# Fitting a minibinder to glutathione S-transferase alpha-1

A surface that mixes oily side chains, charged groups and exposed backbone poses an awkward chemical problem. A binder has to cover the nonpolar parts while leaving every polar group either a partner or access to water. Here that surface belongs to rat glutathione S-transferase alpha-1, and the binder is a 64-residue, three-helix protein.

Target sequence: MSGKPVLHYFNARGRMECIRWLLAAAGVEFDEKFIQSPEDLEKLKKDGNLMFDQVPMVEIDGMKLAQTRAILNYIATKYDLYGKDMKERALIDMYTEGILDLTEMIMQLVICPPDQKEAKTALAKDRTKNRYLPAFEKVLKSHGQDYLVGNRLTRVDIHLLELLLYVEEFDASLLTSFPLLKAFKSRISSLPNVKKFLQPGSQRKLPVDAKQIEEARKIFKF

Starting binder: SARELVYFLAYFMAEFGLDDLFDDLIELFSLIDSGGSDEDFEEVIREMLDRMREYIEERERRLE

The two are predicted to dock like this:
């Protein structure tokens, strides 16, 4: 087996965190090389390690893969987390796109201009409560199984768990009306590899604290 | 210092998935290293913030 995957990103969640989640859930140990200065990023670009001059980049199986979705697809395929056939893969892809759309909507609120923050927060809460969470609750209700697709763990169960954690961070009351999603969250969190990743001191990144957010707002006036 | 502020911006943008703007950050770091004035530095930061706002607006249109 080749060496461990090496993740190239900032010491931050962002677009790498879902890759960290998926590797961890698959039981795959990985190393990280953090961009800690402008020089680190410039060197990474100049060495030709970044196909599109962007991170995330993952060194895996002799490749230097860029683009979060491509990286996720490769890992999910390699570790048999991407469905058993094309129908299951289509469901996984459809659910993943919805999960990523809502995640992005929630994460962007922190940097939203002040004059737009109230309206965009209300929109994000509405989409969470009235569009996305009901859709996934309905999926779980429709088959009564422990996982979203194929009655076994796939990548999209991990993506949904991550989203549910972001939803709790955003507004925990939004989960109140979704008992199947709450049970799902607990069930996936209890899987050995996931439970380990949730422990303090793991490679899971913590949210930027409120003090840092407020300092950024004062400095950059957003 | 200006370098510290730019790095903090880069770290902050990475946290919230705004990595697509990192080419602009590289150009900003190059300007700082070439000895640009405080006024030059403030102008580039303002341009970065404007692009962040445009990026957010574009993504929201796609999600509507």
């Amino acid at each position: 087996m080749s060496g461990k995957p090496v993740l190239h990103y900032f010491n931050a969640r962002g677009r790498m965190e879902c890759i960290r989640w998926l590797l961890a859930a698959a039981g795959v140990e990985f190393d990280e090389k953090f961009i800690q200065s402008p020089e680190d990023l410039e060197k990474l670009k100049k060495d030709g390690n970044l196909m599109f001059d962007q991170v995330p980049m993952v060194e895996i199986d002799g490749m230097k893969l860029a683009q979060t979705r491509a990286i996720l697809n490769y890992i999910a395929t390699k570790y048999d987390l991407y469905g058993k056939d094309m129908k299951e893969r289509a469901l996984i892809d459809m659910y993943t796109e919805g999960i990523l759309d809502l995640t992005e909507m929630i994460m962007q609120l922190v940097i939203c201009p002040p004059d737009q923050k109230e309206a965009k927060t209300a929109l994000a809460k509405d989409r969470t409560k009235n569009r996305y969470l009901p859709a996934f609750e309905k999926v779980l209700k429709s088959h009564g199984q422990d996982y979203l697709v194929g009655n076994r763990l796939t990548r999209v169960d991990i993506h949904l768990l991550e989203l549910l954690l972001y939803v709790e961070e955003f507004d925990a009351s939004l989960l109140t009306s979704f008992p199947l999603l709450k049970a799902f969250k607990s069930r996936i969190s209890s899987l050995p590899n996931v439970k380990k990743f949730l422990q303090p001191g793991s490679q899971r990144k913590l949210p930027v604290d409120a003090k840092q957010i407020e300092e950024a707002r004062k400095i950059f006036k957003f | 210092s200006a370098r510290e502020l730019v790095y903090f911006l880069a770290y902050f943008m990475a946290e919230f998935g705004l990595d697509d703007l990192f080419d602009d950050l590289i150009e900003l770091f190059s300007l700082i290293d070439s000895g640009g004035s405080d006024e030059d530095f403030e102008e580039v930061i303002r341009e970065m913030l404007d692009r962040m706002r445009e990026y957010i607006e574009e993504r929201e249109r796609r999600l509507e």

All structures and binding effects here are computational predictions, with no experimental measurement behind them. Each mutant is compared with the parent sequence, meaning the best design so far. Mutations are always in the binder, and target residues are identified as such.

## The target's N-terminal loop and its surroundings

The first mutant combines p.Gly17Asn, p.Phe22Trp and p.Ile56Gln, and ranks about level with the start. Asn17, Trp22 and Gln56 hydrogen-bond to the target backbone at Arg15, Asp53 and Ile111, respectively. The starting binder has no reliable placement to compare these contacts with, and it remains the parent sequence.

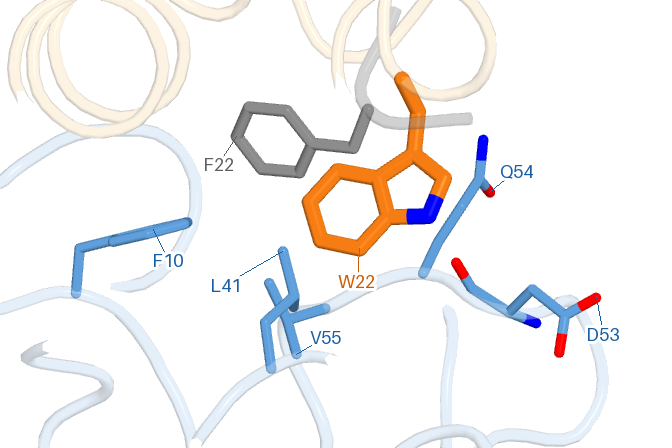
p.Phe22Trp beside target Phe10, Leu41 and Asp53, with the old side chain gray, the new one orange and target residues blue. Here and below, any dashes link polar atoms that lie close in one sampled model; the text counts only contacts that most of the models share.

With p.Ala10Gly, p.Tyr11Trp, p.Ile56Gln and p.Leu63Phe, the design is predicted to bind better. Trp11 lays its broad ring against target Phe10, Ala12, Val208 and Gln212 and hydrogen-bonds to the backbone of target Asn11. Gln56 bonds to the backbone of target Gln108, Phe63 meets target Asp101, and Gly10 only grazes target Phe10. Tryptophan plausibly suits this mixed surface, though its contribution is not isolated. All four mutations carry forward.

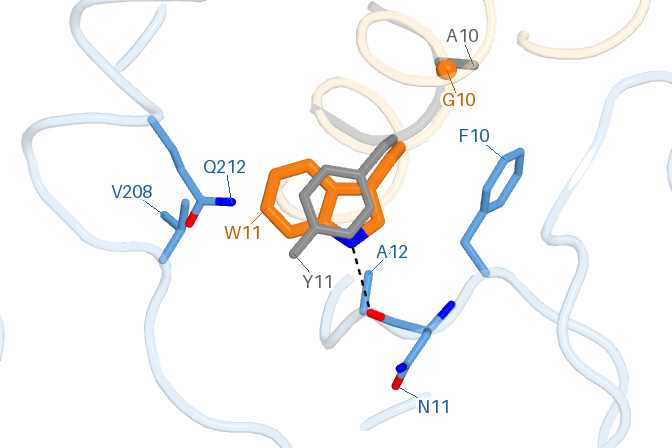
p.Tyr11Trp and p.Ala10Gly with target Phe10, Asn11, Ala12, Val208 and Gln212.

Combining p.Leu9Val, p.Gly10Leu, p.Phe12Ile and p.Ile26Tyr leaves predicted binding about the same. Val9 loses target Ile219, and Ile12 gives up target Val110, Phe220 and Phe222. Meanwhile Leu10 and Tyr26 both reach target Pro38, perhaps compensating. The parent sequence stays.

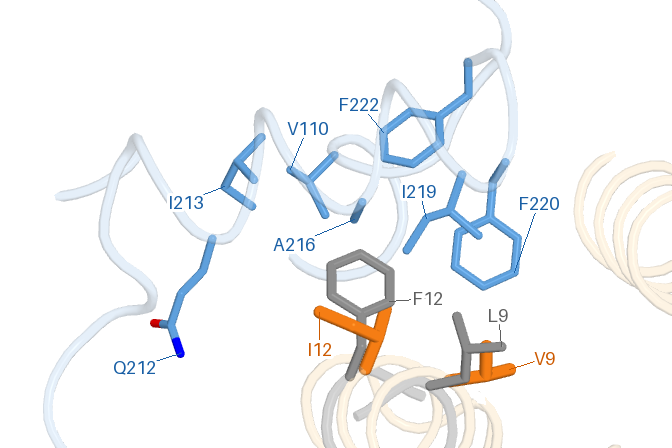
p.Phe12Ile and p.Leu9Val with target Val110, Ala216, Ile219, Phe220 and Phe222.

The mutant carrying p.Arg3Asp, p.Ala14Tyr and p.Glu15Tyr ranks far worse and cannot be placed reliably. In the parent sequence, Arg3 and Glu15 form salt bridges with target Glu39 and Arg13, while Ala14 nestles against target Tyr9 and Phe10. Breaking those charge pairs and crowding the loop with rings could both be costly.

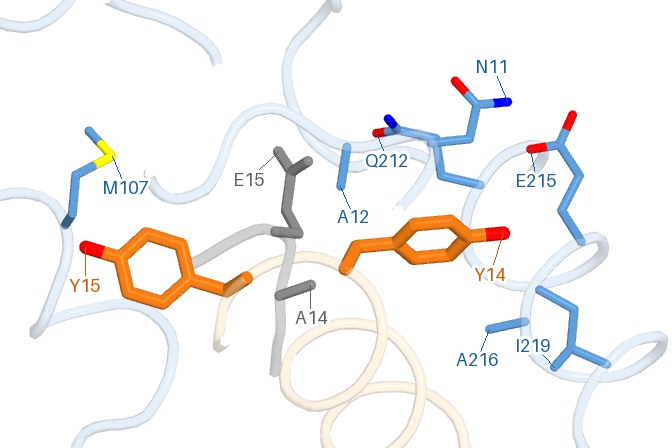
p.Ala14Tyr and p.Glu15Tyr with target Asn11, Ala12, Met107 and Gln212.

## Along the binder's second and third helices

Together, p.Phe22Asp, p.Glu60Asp and p.Phe63Lys are expected to make a weaker binder, and no dependable complex emerges. Phe22 had rested on target Leu41, Leu50, Asp53 and Val55, probably a poor home for a negative charge. Also altered are the Glu60 bridging to target Lys120 and the Phe63 ring beside target Asp101, so the cause is uncertain.

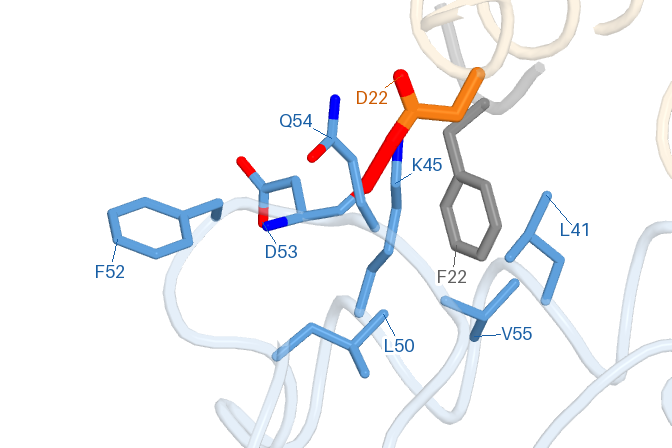
p.Phe22Asp among target Leu41, Leu50, Asp53 and Val55.

Pairing p.Ile26Gln with p.Glu60Asp hardly changes the ranking, and neither is kept. Gln26 turns packing against target Glu42 into a hydrogen bond. The shorter Asp60 still forms a salt bridge with target Lys120, making it a less likely cause of the previous decline.

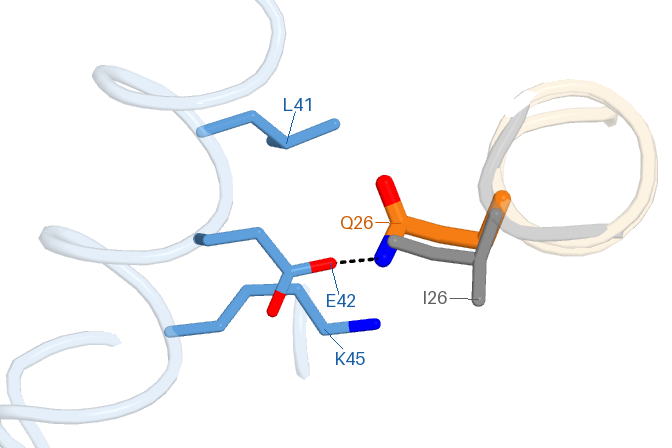
p.Ile26Gln near target Leu41, Glu42 and Lys45.

A mutant with p.Arg59Met and p.Phe63Leu is predicted to bind about as well as the parent sequence, which stays. Met59 exchanges salt bridges to target Asp101 and Glu104 for contact with target Met105. Leu63 keeps target Asp101 and adds target Met105 and Tyr132. New nonpolar packing may offset the lost charge pairs.

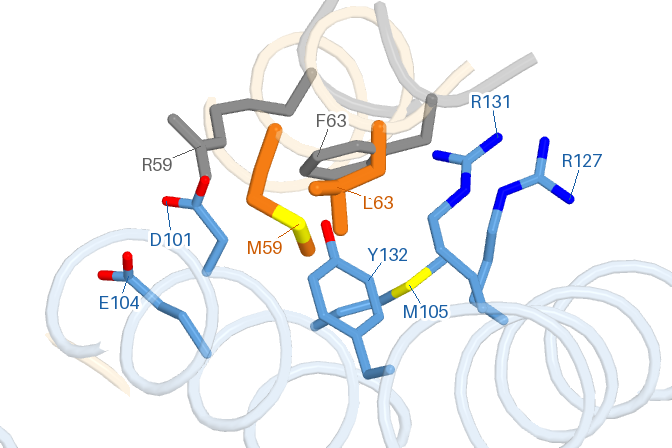
p.Phe63Leu and p.Arg59Met with target Asp101, Glu104, Met105 and Tyr132.

## Around the target's C-terminal helix

The set p.Leu5Ile, p.Phe8Arg, p.Phe16Tyr and p.Tyr55Ser ranks worse. Ile5 still touches target Ile219, and Arg8 gains a salt bridge to target Glu215 but loses target Ala216. Tyr16 retains target Val110 while losing target Met107 and Val208, and Ser55 lacks tyrosine's hydrogen bond to target Glu104. The new charge pair apparently cannot cover these losses.

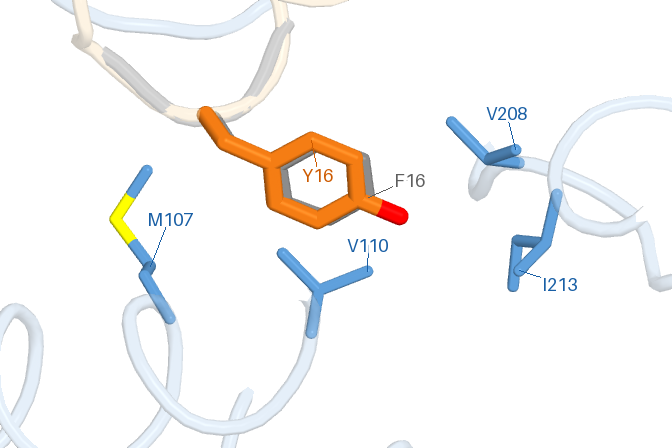
p.Phe16Tyr with target Met107, Val110, Val208 and Ile213.

After p.Gly10Val, p.Ile45Arg and p.Tyr55Thr, the design is predicted to bind worse. Val10 adds packing against target Phe10. Where Ile45 leaned on target Phe220, Arg45 bonds to that residue's backbone and brings a positive charge close to target Lys221. Thr55 loses target Glu104, so both repulsion and lost contact are plausible causes.

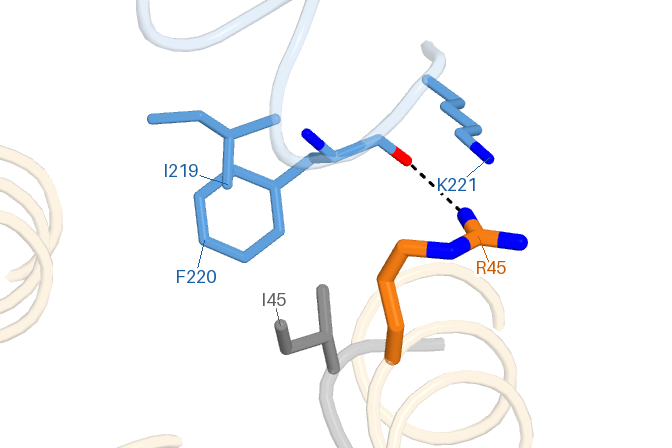
p.Ile45Arg beside target Ile219, Phe220 and Lys221.

Introducing p.Trp11Leu, p.Ala14Val, p.Asp23Gln and p.Phe63Glu gives a mutant that ranks worse, with its position on the target unresolved. Leucine cannot supply Trp11's side-chain hydrogen bond, valine may crowd the space Ala14 occupied, and Glu63 puts an acid where the ring met target Asp101. Asp23 had only brushed target Lys45.

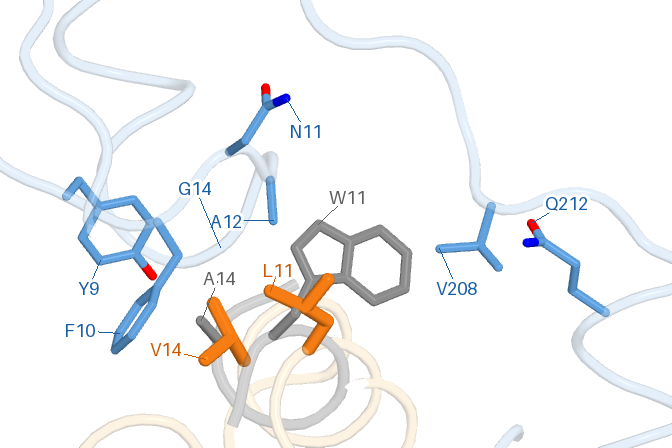
p.Ala14Val and p.Trp11Leu with target Tyr9, Phe10, Asn11 and Val208.

The pair p.Leu9Lys and p.Trp11Leu is expected to yield a far weaker binder, again without a trustworthy placement. Leu9 had covered target Ile219 and Phe220, an oily patch that offers lysine's charge little in return for shedding water. Losing the Trp11 ring probably compounds the problem.

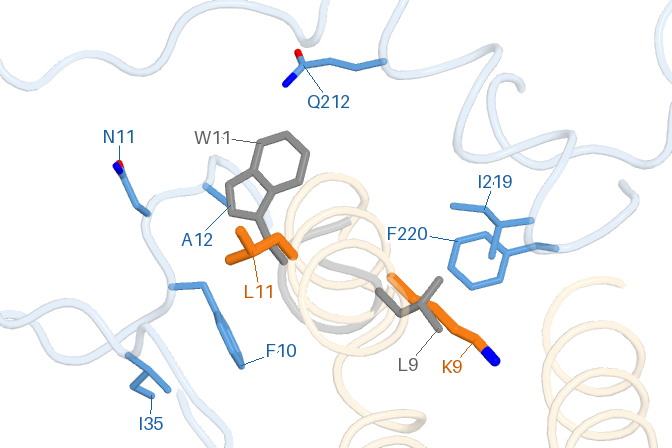
p.Trp11Leu and p.Leu9Lys with target Phe10, Asn11, Ile219 and Phe220.

With p.Phe12Ile and p.Leu49Thr, the mutant ranks worse. Both original side chains lay against target Phe220 and Phe222. Now Ile12 touches only target Ala216, and Thr49 bonds to the backbone of target Phe220. Ile12 was tolerated in an earlier combination, so the cost may come from Thr49 or from uncovering these rings at both positions.

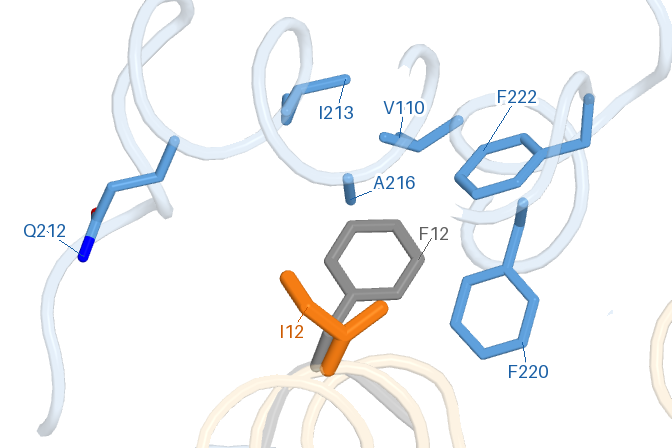
p.Phe12Ile with target Val110, Ala216, Phe220 and Phe222.

The combination of p.Phe12Asp, p.Ala14Tyr, p.Leu49Met and p.Arg53Met is predicted to bind far worse, and its docking is uncertain. Asp12 puts a charge where a ring met nonpolar surface, and Tyr14 again enlarges a small residue beside target Tyr9. These seem likelier causes than the conservative Met49 or the loss of Arg53's bond to the backbone of target Ile111.

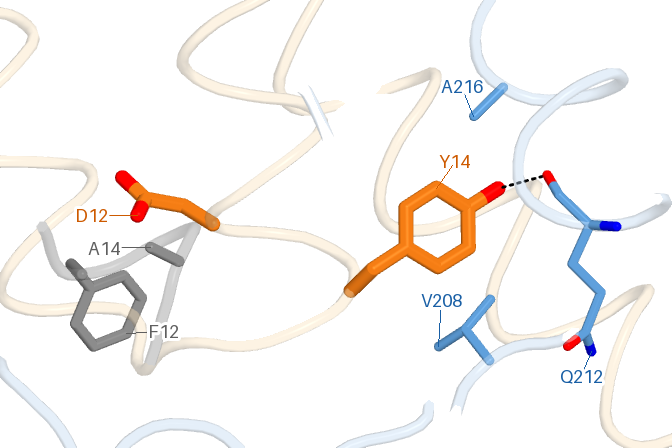
p.Ala14Tyr and p.Phe12Asp near target Val208, Gln212 and Ala216, with the old binder overlaid on the new pose.

## The binder's loop and second helix

Making p.Gly17Arg, p.Ile26Arg and p.Arg53Met leaves the ranking essentially unchanged. Arg17 adds a hydrogen bond to the backbone of target Gly14, while Arg26 sits near the like charge of target Lys45. Met53 trades a hydrogen bond for added packing against target Ile111 and Phe222. Gains and losses may cancel, and nothing carries forward.

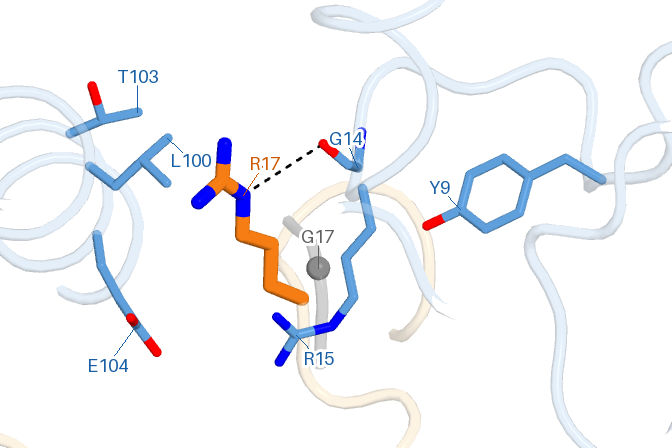
p.Gly17Arg with target Tyr9, Gly14, Arg15 and Glu104.

For p.Phe22Met, p.Asp23Trp, p.Ile45Val and p.Arg53Ser, expected binding is also much the same. Met22 shifts to target Phe10, while Trp23 covers target Gln54 and Val55, perhaps taking over part of Phe22's role. Val45 and Ser53 make no lasting contact, suggesting that the original contacts there are dispensable. The parent sequence is retained.

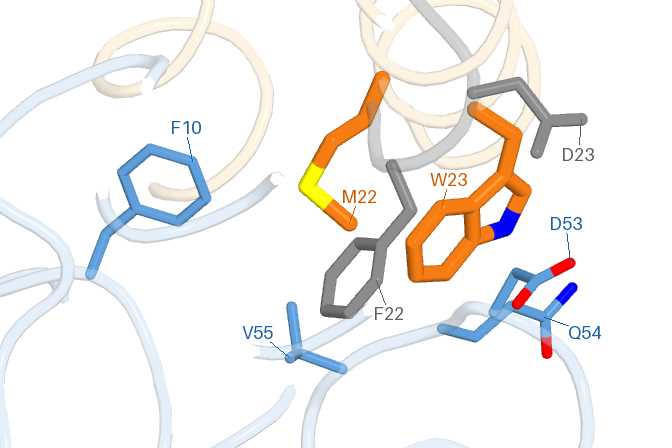
p.Phe22Met and p.Asp23Trp near target Phe10, Gln54 and Val55, with the old binder overlaid on the new pose.

## The surfaces around target Pro38 and Ile111

The mutant with p.Asp33Leu and p.Met52Phe is predicted to bind far better. Asp33 had no steady partner, whereas Leu33 lies against target Pro38, Glu39 and Glu42. Phe52 keeps methionine's contact with target Ile111 and extends to target Phe220 and Phe222. Removing an acid near glutamates and joining an aromatic cluster could both help, but the binder also shifts, and the effects cannot be separated. Both mutations enter the parent sequence.

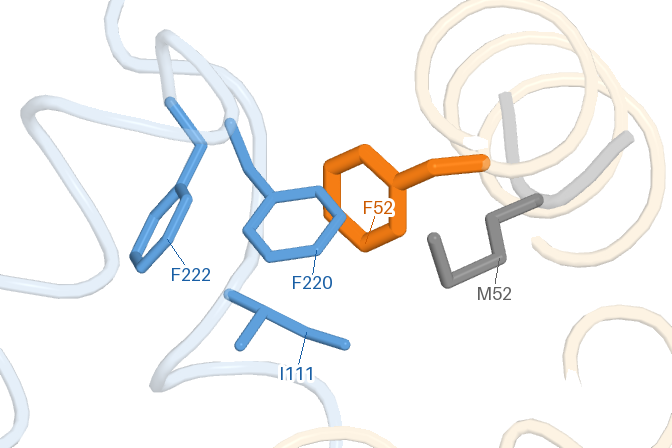
p.Met52Phe with target Ile111, Phe220 and Phe222, the old binder overlaid on the new pose.

Applying p.Gly10Ala, p.Phe52Met and p.Gln56Ile restores three starting residues, and the mutant ranks far worse. Met52 touches target Phe220 and Phe222 but no longer spans to target Ile111. Ile56 contacts target Ile111 without glutamine's bond to its backbone, and Ala10 meets target Phe10. Since position 10 earlier tolerated leucine, positions 52 and 56 are the likelier causes.

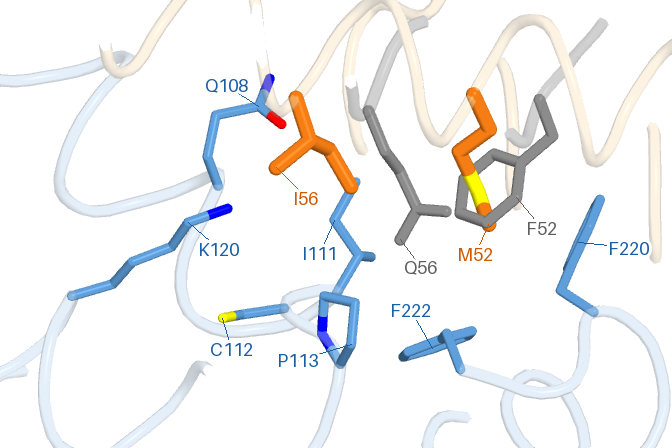
p.Phe52Met and p.Gln56Ile with target Ile111, Pro113, Phe220 and Phe222.

Together, p.Tyr7Leu, p.Ile32Val and p.Arg59Met are expected to give a slightly stronger binder. Leu7 and Val32 preserve contacts with target Gln36 and Pro38, respectively. Arg59 had paired with target Glu104 but also lay near target Arg15, whereas Met59 rests on target Gln108. Relief of that repulsion may help in the shifted pose, although Met59 brought no net gain in an earlier combination. All three are kept.

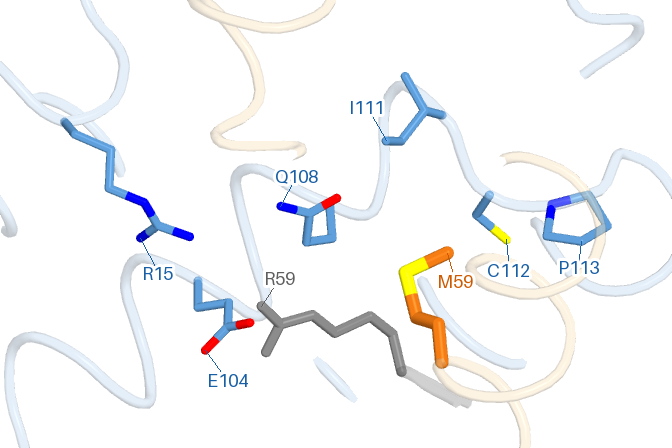
p.Arg59Met with target Arg15, Glu104 and Gln108.

A mutant bearing p.Gly17Asn, p.Phe22Trp, p.Leu49Ile and p.Glu60Asp ranks about the same and is not adopted. Asn17 adds packing around target Gly14 and Arg15, Trp22 bonds to the backbone of target Asp53, and Asp60 forms a salt bridge with target Lys120. Against that, Ile49 loses target Ile219, and Glu15 and Phe16 lose backbone hydrogen bonds, possibly cancelling the gains.

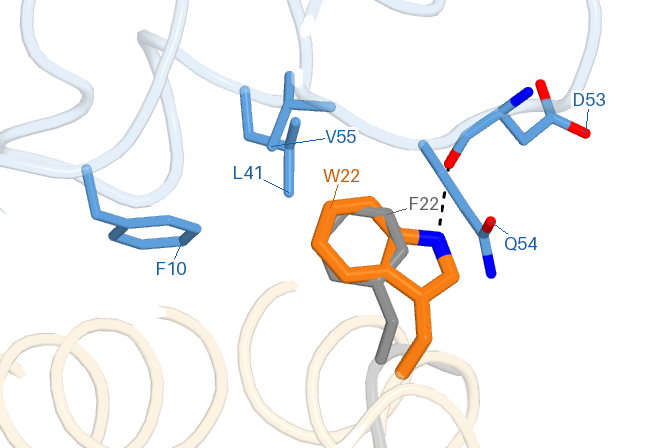
p.Phe22Trp with target Leu41, Asp53, Gln54 and Val55.

## The interface as a whole

The best design carries p.Tyr7Leu, p.Ala10Gly, p.Tyr11Trp, p.Ile32Val, p.Asp33Leu, p.Met52Phe, p.Ile56Gln, p.Arg59Met and p.Leu63Phe. It ranks far better than the start, and its interface is predicted with confidence.

Its sequence: SARELVLFLGWFMAEFGLDDLFDDLIELFSLVLSGGSDEDFEEVIREMLDRFREYQEEMERRFE

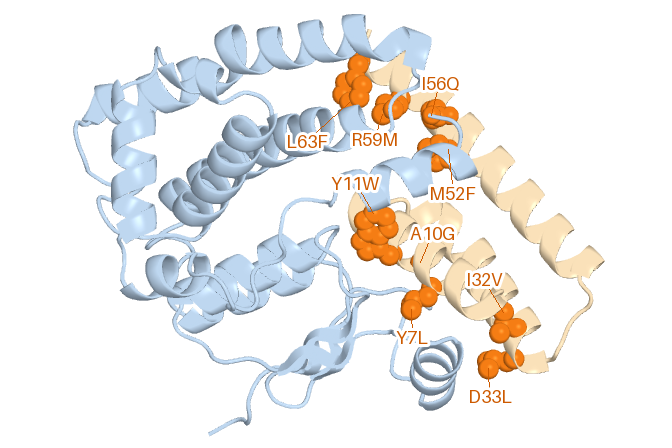
The final complex, with the target pale blue, the binder pale orange and side chains that differ from the start as orange spheres.

Because mutations came in groups, the preferences of single positions are inferences. The predictions favor nonpolar cover for target Ile111, Ile219, Phe220 and Phe222, supplied by binder Leu9, Phe12, Leu49 and Phe52. They also favor an uncharged Leu33 beside target Pro38 and the nearby glutamates.

At the target's N-terminal loop, the favored binder arrangement is a large Trp11, a small Ala14 and a Glu15 that hydrogen-bonds to exposed backbone. Gln56 does similar work at target Ile111, and position 55 appears to benefit from tyrosine's reach. Positions 22 and 63 accept more than one hydrophobic side chain.

The predictions disfavor combinations that put charge at binder positions 9, 12, 22 or 63, add bulk at 14, or shrink 11 or 55. Overall, they favor a binder that keeps the target's oily patches covered and places its polar groups within reach of a partner.